The target is a bacterial heme-binding protein.

Target sequence: MALTLAEANRVVEAAIAKAGEMNIKISVAVCDAGGRLVAFNRMDGAFFAGGFGSQGKAIASAAFARPSGAIDPTRAIVQCIREAEGDHMIPSQGGMPIIRNGVIEGGCGVGGGTSEQDEECAQAGIAAL

Starting binder sequence: MSEEERKKAEEVLKKAGISVEDVLAVLDMPEETMRKKLKEFKQKLEKNGNTPWWRVIIILLAN

Predicted starting complex, target first:
Amino acid sequence: MALTLAEANRVVEAAIAKAGEMNIKISVAVCDAGGRLVAFNRMDGAFFAGGFGSQGKAIASAAFARPSGAIDPTRAIVQCIREAEGDHMIPSQGGMPIIRNGVIEGGCGVGGGTSEQDEECAQAGIAAL
Amino acid sequence: MSEEERKKAEEVLKKAGISVEDVLAVLDMPEETMRKKLKEFKQKLEKNGNTPWWRVIIILLAN
């Protein structure tokens, strides 16, 4: 079954709750399996560029079905796919794939903290499903 | 990736006239040729509905 808006909102809320526990301000994006945005929130005061980062990491995680930090951005094939796709994918740490029953249903990307903090928030978001 | 996702990707490629071998061969091509081939795959695959062209390619390259 495809990821619903209600599910995406739960992911966003849980990621933000984790950010609060860590005393950081984030942007969080959830996309579907096709990389289309489903839900996005930016905490008040979150770093501007983190909003773009969160969306790109969500798309990359969904596309490659792996953490966006596990994608090697220096491989020619990755660069060429990004270019042909339109440079929306950001293969950088902070995104996690949403996989249920072995099926990729989307991705969750976070920006605004350190790379490790962003990934922890994305993980916490997905755990709420 | 699941075997079912892979088989669906192969069906999409077949309908677009792209062989699995053509996709896998991209990994060994020089970057300029790789870029050209991916654009060709994109154009052929975008005629086929809602499946993003890059997802079809990436599923095969994940092995």
């Amino acid at each position: 079954m495809a990821l619903t808006l209600a599910e995406a909102n739960r992911v966003v809320e849980a990621a933000i709750a984790k950010a609060g526990e860590m005393n950081i301000k984030i942007s969080v994006a959830v996309c579907d399996a096709g990389g289309r945005l489903v839900a996005f929130n930016r905490m008040d005061g979150a770093f501007f560029a983190g909003g773009f980062g969160s969306q790109g990491k969500a798309i990359a995680s969904a596309a490659f079905a792996r953490p966006s930090g596990a994608i090697d951005p220096t491989r020619a094939i990755v660069q060429c796919i990004r270019e042909a796709e339109g440079d929306h994918m950001i293969p950088s740490q902070g995104g996690m794939p949403i996989i249920r029953n072995g099926v990729i249903e989307g991705g969750c990307g976070v920006g605004g903290g350190t790379s490790e903090q962003d990934e922890e928030c994305a993980q916490a978001g997905i755990a709420a499903l | 990736m699941s075997e079912e996702e892979r088989k669906k990707a192969e069906e999409v490629l077949k309908k677009a006239g792209i062989s699995v071998e053509d996709v896998l061969a991209v990994l060994d091509m020089p970057e300029e040729t790789m870029r050209k081939k991916l654009k060709e795959f994109k154009q052929k695959l975008e005629k086929n509905g809602n499946t993003p062209w890059w997802r079809v390619i990436i599923i095969l390259l994940a092995n």

Every structure and outcome here is a computational prediction, and none comes from an assay.

## Round 1: M34R

The replacement is M34R, and the binder's predicted hold on the target is much looser. Binder M34, in helix 3, lies against target A76, I77 and C80, whereas the arginine version has no reliable docked structure. This nonpolar patch probably suits methionine and offers nothing to offset the cost of burying a charge. The starting design remains the parent sequence.

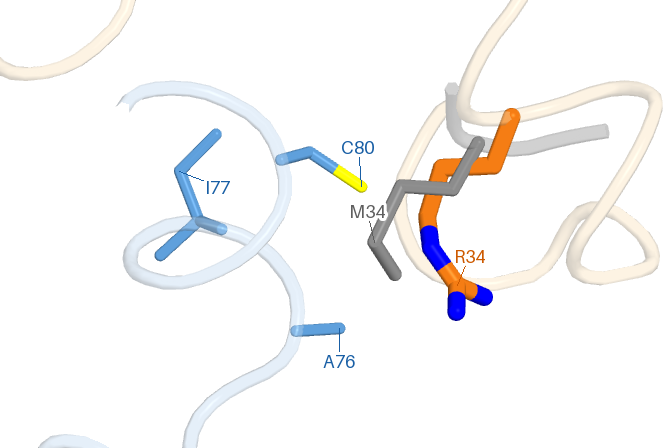
M34R beside target A76, I77 and C80, with the old side chain gray, the new one orange and target residues blue. Here and below, any dashes link polar atoms that lie close in one sampled model; the text follows the consensus of the predictions, so the two can differ.

## Round 2: R55Y

On a quick pass, R55Y seems to hurt predicted binding. Binder R55, in helix 4, only grazes target A33 and I104, yet with tyrosine the binder cannot be placed with confidence. Such light contacts do not explain the loss. R55 stays.

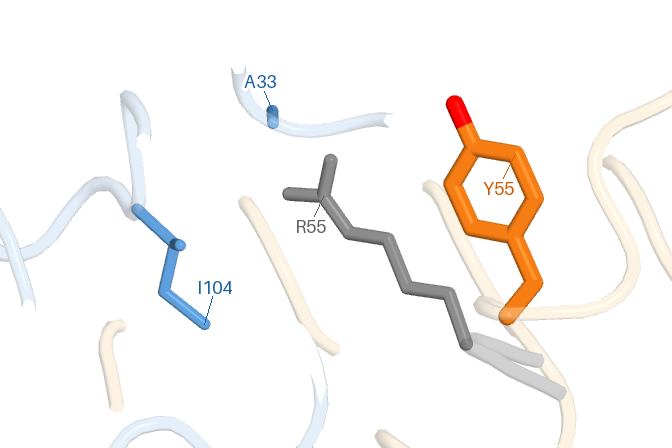
R55Y near target A33 and I104.

## Round 3: L27R + P52R + I58H

Versus the parent sequence, L27R + P52R + I58H is predicted to bind worse. Binder L27 rests on target I77 and binder P52 on target G34, and neither arginine keeps a stable contact. Binder I58 fits against target A63, F64 and I81. Histidine instead hydrogen bonds to the target backbone at A62 and A63 and leans on A63 and I104. The binder shifts, bringing its S2 against target G102.

The new polar bonds apparently do not repay the lost nonpolar packing, though no single replacement can be blamed. All three are dropped.

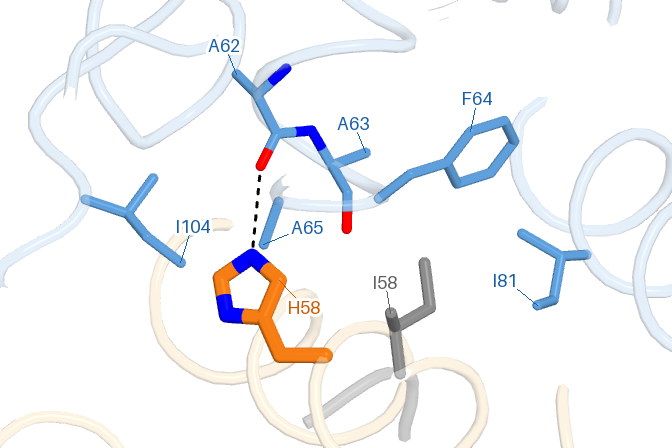
I58H among target A62, A63, F64, I81 and I104.

## Round 4: P52N

As far as predicted binding goes, P52N is beneficial. In the loop before binder helix 4, asparagine keeps proline's contact with target G34 and adds a hydrogen bond to target R36. Binder T51 also bonds to R36, while binder R55 settles against target A63 and bonds to its backbone. The amide is a natural partner for arginine, and removing proline may let the loop adjust. P52N enters the parent sequence.

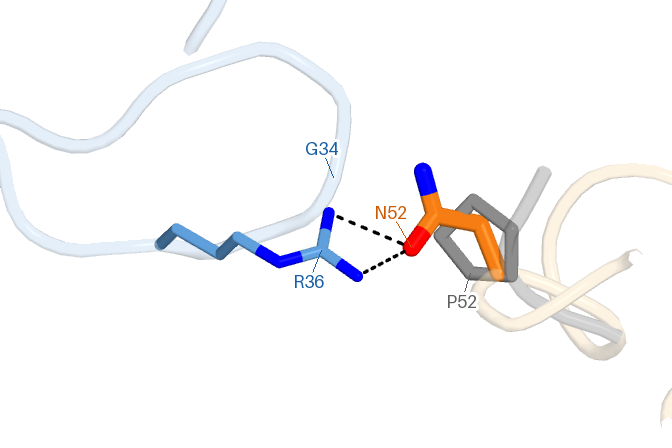
P52N beside target G34 and R36.

## Round 5: V26L

With V26L, recognition of the target is expected to improve. Valine in binder helix 2 scarcely reaches target I77, while the longer leucine packs against it. The added hydrophobic contact is a plausible source of the gain in this background. V26L is carried forward.

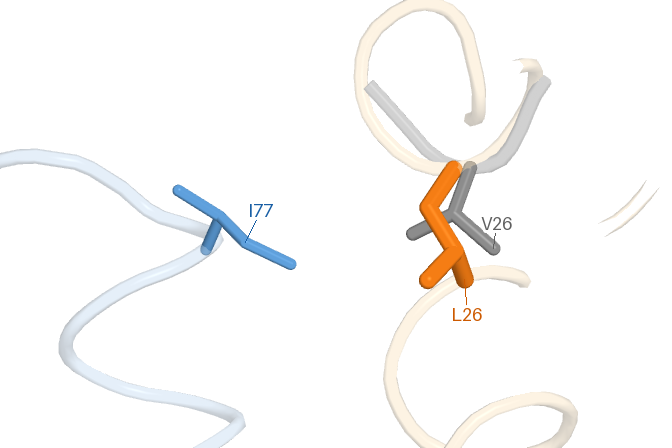
V26L beside target I77.

## Round 6: I58V

The replacement is I58V, and the modelled hold on the target is looser. Binder I58 spans target A63, F64 and I81, but valine retains only F64. Both side chains are nonpolar and beta-branched, so the loss suggests that filling this site takes isoleucine's extra carbon. I58 stays.

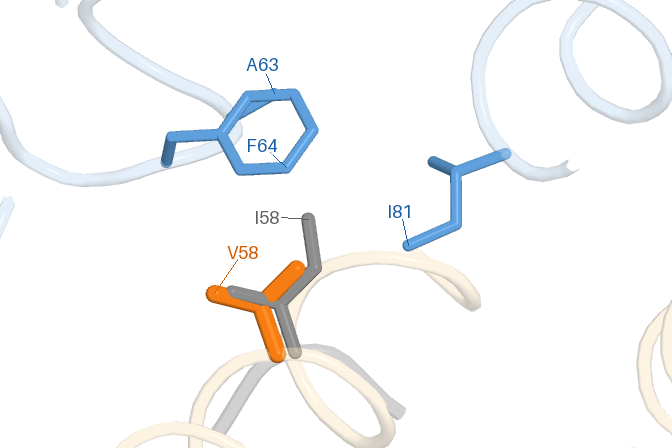
I58V beside target A63, F64 and I81.

## Round 7: N52L

At first look, N52L seems to weaken predicted binding. Leucine in the binder loop still meets target G34 but cannot make asparagine's hydrogen bond to target R36. Since the two side chains are similar in size, this supports the idea that the polar group matters. N52 stays.

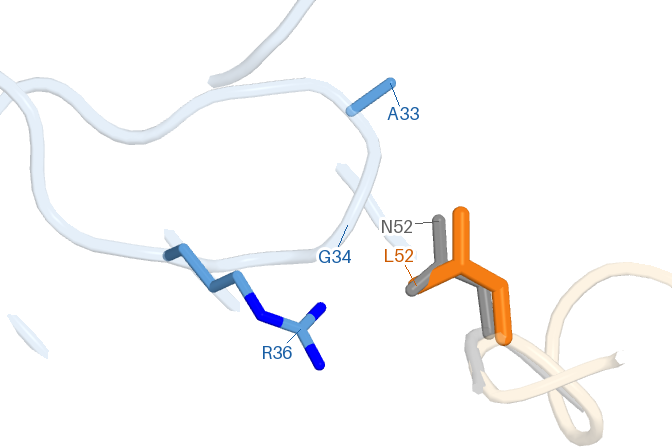
N52L near target A33, G34 and R36.

## Round 8: N63D

Against the parent sequence, N63D is predicted to bind about equally well. Neither asparagine nor aspartate at the binder's C-terminus makes a lasting contact with the target, so the new charge presumably has little to act on. The replacement is not adopted.

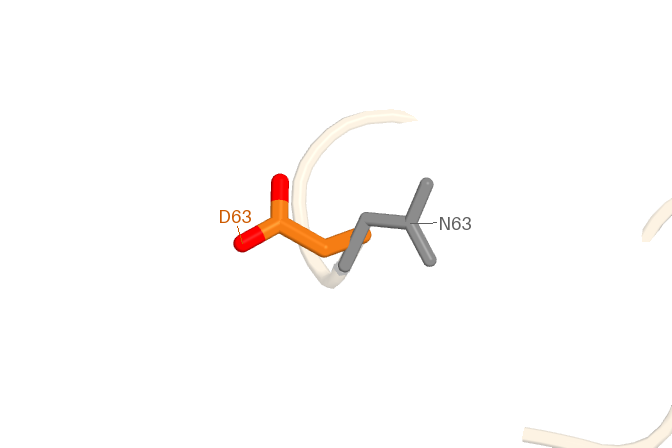
N63D, with no target residue close enough to draw.

## Round 9: Q43E + T51D + W54M

For predicted binding, Q43E + T51D + W54M is detrimental. Binder position 43 stays clear of the target. Binder T51 hydrogen bonds to target R36, and aspartate meets that arginine with a salt bridge, a backbone hydrogen bond and packing. Binder W54 covers target G34, A63, E85 and M89, while methionine gives up G34 and picks up I81. Elsewhere, binder K42 trades its bond to the target A84 backbone for simple packing, and binder R55 reaches target I104.

Losing the broad tryptophan ring may outweigh the salt bridge, but this round cannot separate the effects. The parent sequence is unchanged.

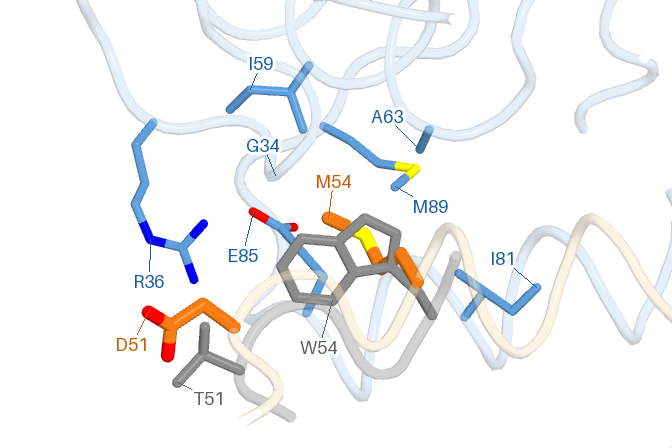
W54M and T51D with target G34, R36, A63, I81, E85 and M89.

## Round 10: L27I + L38I + I58R

Should L27I + L38I + I58R be made, recognition of the target is expected to deteriorate sharply. Binder position 27 leaves target I77 and only brushes R75, and binder position 38 moves from target C80 and I81 to I77 and C80. Binder R58 abandons target F64 and I81, bonding to the A62 and A63 backbone and lying against A65 and I104.

The binder shifts. Its R35, K42 and W53 gain contacts with target E83, A84 and E85, respectively, but its M1 leaves target A65, and its K42 and N52 lose their hydrogen bonds. As in round 3, a polar residue at 58 accompanies a displaced binder, which suggests that the site needs a hydrophobe. None of these replacements is kept.

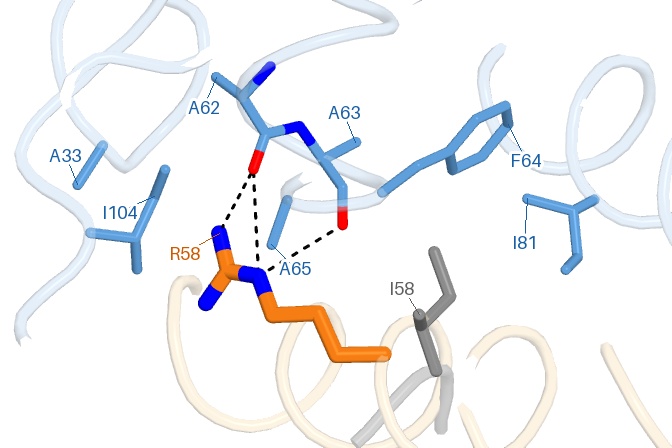
I58R among target A62, A63, F64, A65, I81 and I104.

## Round 11: L26T + L38V + N52S + W54S

The replacements are L26T + L38V + N52S + W54S, and the computed hold on the target is far looser. Binder T26 hardly reaches target I77, though binder V38 preserves the packing on target C80 and I81. Binder S52 loses the hydrogen bond to target R36 and only skims G34. Binder S54 touches and bonds to target E85 but leaves G34, A63 and M89 uncovered.

Binder K42 and W53 gain packing on target A84 and I81, respectively, which seems too little to make up for the smaller side chains. The set is rejected.

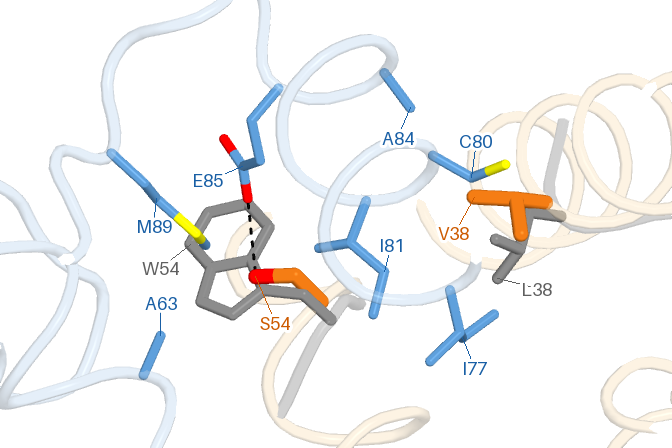
W54S and L38V with target A63, C80, I81, E85 and M89.

## Round 12: S2T + E5Q + L38R + L61F

On a quick pass, S2T + E5Q + L38R + L61F seems to hurt predicted binding badly. In the parent sequence, binder S2 and E5 just skirt the target around G102, binder L38 sits on target C80 and I81, and binder L61 on target I77. The variant yields no dependable complex. A charge forced onto the nonpolar surface at 38 is a likely cause, although the bulkier F61 could contribute. All four are discarded.

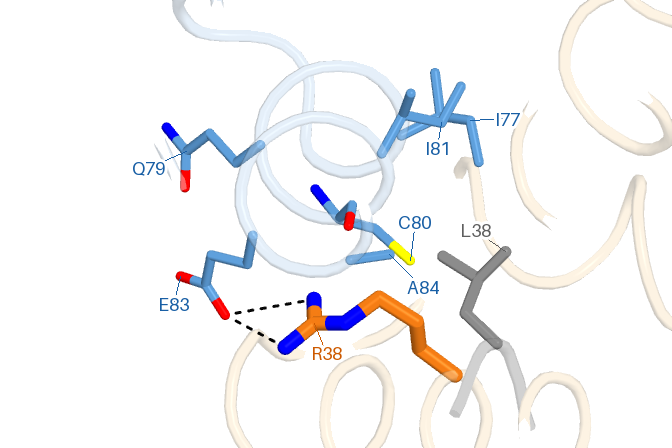
L38R near target I77, C80, I81 and A84.

## Round 13: M1F + W53K + W54N

Versus the parent sequence, M1F + W53K + W54N is predicted to bind far worse. Binder M1 normally touches target A65, binder W53 lies over target A84 and E85, and binder W54 stretches between target G34 and M89. After the replacements, the binder has no convincing placement. Exchanging both large rings for polar side chains probably removes too much packing surface, though M1F may share the blame. The parent sequence stands.

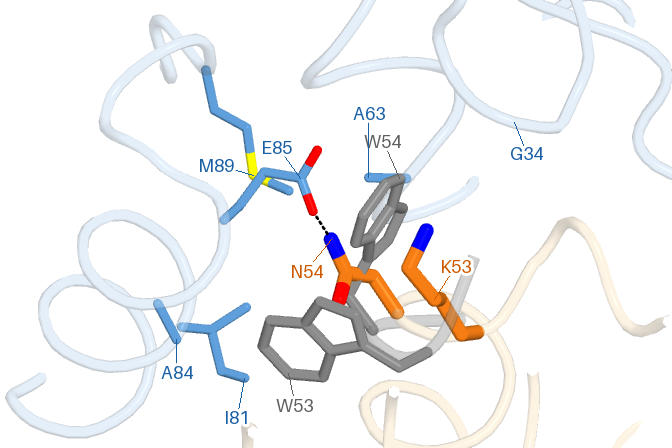
W54N and W53K with target G34, A63, A84, E85 and M89.

## Round 14: L24K + L26T + L38V + A62V

As far as modelled binding goes, L24K + L26T + L38V + A62V is beneficial. Binder position 24 has no stable target contact before or after. Binder T26 gives up most of leucine's contact with target I77, binder V38 keeps target C80 and I81, and binder V62 newly grazes target R66. Binder K42 now packs on target A84, and binder W53 on target I81.

The smaller residue at 38 may let its neighbors close in, but no replacement can be credited alone. L26T and L38V also appear in round 11, so that loss points toward N52S and W54S. Leucine at 26 is evidently dispensable here. All four join the parent sequence.

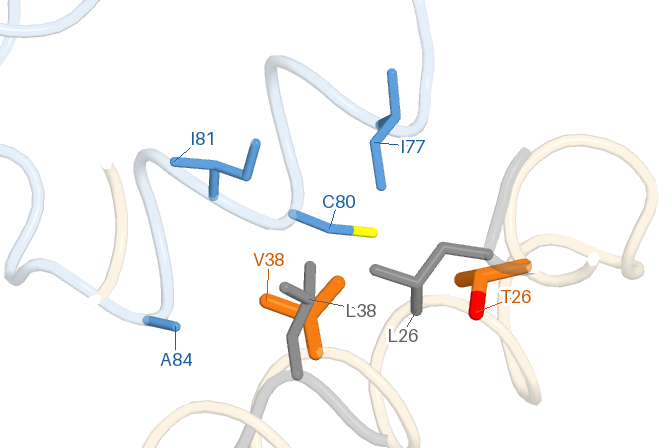
L38V and L26T with target I77, C80, I81 and A84.

## Round 15: S2T + T51D + I57L

With S2T + T51D + I57L, recognition of the target is expected to improve. Binder position 2 remains off the target, and binder positions 51 and 57 remain only marginally in touch with target R36 and I81, respectively. The visible gain is a hydrogen bond from the backbone of binder L61 to target R75.

Aspartate may offer some attraction to R36, but it forms no salt bridge here, and the local contacts do not explain the result. Its tolerance does make W54M the likelier liability in round 9. All three are carried forward.

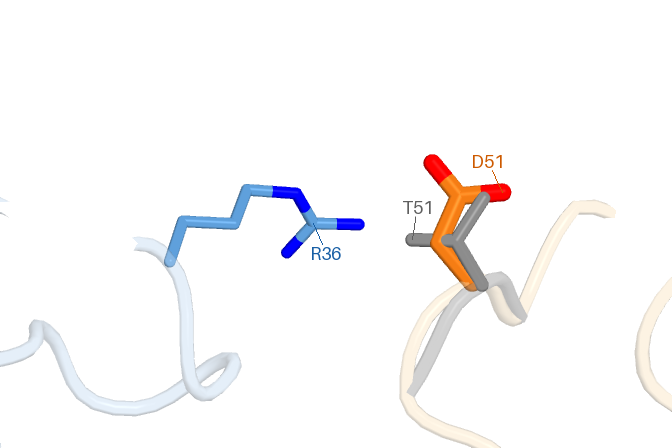
T51D near target R36.

## Round 16: K42R + D51E + L61I

The replacements are K42R + D51E + L61I, and the predicted hold on the target is looser. Binder R42 keeps the hydrogen bond to the target A84 backbone but loses lysine's packing there. The longer binder E51 reaches target R36 with a salt bridge. Binder I61 still meets target I77, but its backbone bond to target R75 disappears, as does the one from binder V62 to target R66.

Beta-branching at 61 may disturb the end of the helix, at a cost the salt bridge does not cover. The set is not kept.

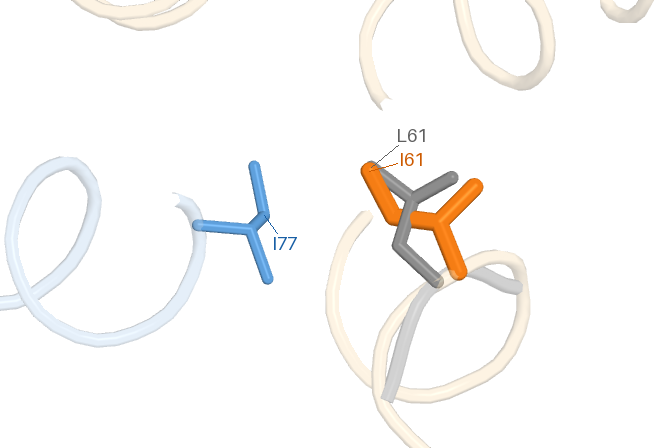
L61I beside target I77.

## The final design

The best design comes from round 15 and differs from the start by S2T + L24K + V26T + L38V + T51D + P52N + I57L + A62V. It is predicted to bind far better than the starting design, with a confidently modelled interface.

Final binder sequence: MTEEERKKAEEVLKKAGISVEDVKATLDMPEETMRKKVKEFKQKLEKNGNDNWWRVLIILLVN

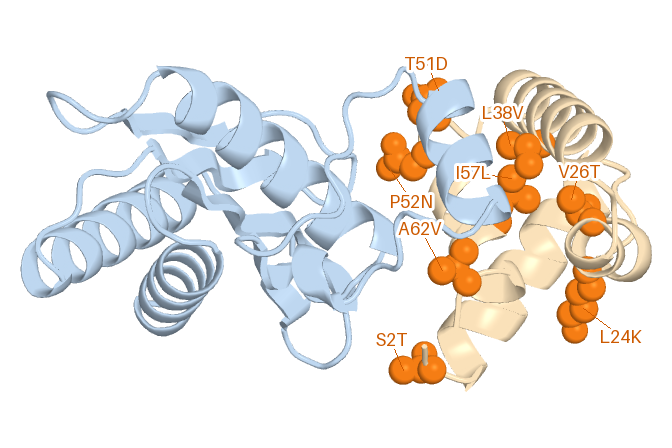
The whole final complex, with the target pale blue, the binder pale orange and side chains that differ from the start as orange spheres.

## What the target wants

The predictions favor nonpolar cover for the target helix bearing A76, I77, C80 and I81, supplied by binder L27, M34, L61 and an aliphatic residue at 38, where valine suffices. They favor isoleucine at binder 58 against target A63, F64 and I81, with binder V62 alongside on F64 and I77. Tryptophans at binder 53 and 54 spread over target A84, E85 and M89, and every variant lacking W54 fares worse, though always with other replacements present.

Around this core, the favored polar contacts pair binder N52 with target R36, binder R35 with target E83, and binder K42 and R55 with the target backbone at A84 and A63. The backbone of binder L61 and V62 also bonds to target R75 and R66.

The predictions argue against arginine at binder 34 and probably 38, a shorter or polar residue at 58, leucine at 52 and tyrosine at 55. They also warn against giving up packing for a new salt bridge or hydrogen bond, a trade that repeatedly accompanies weaker computed binding.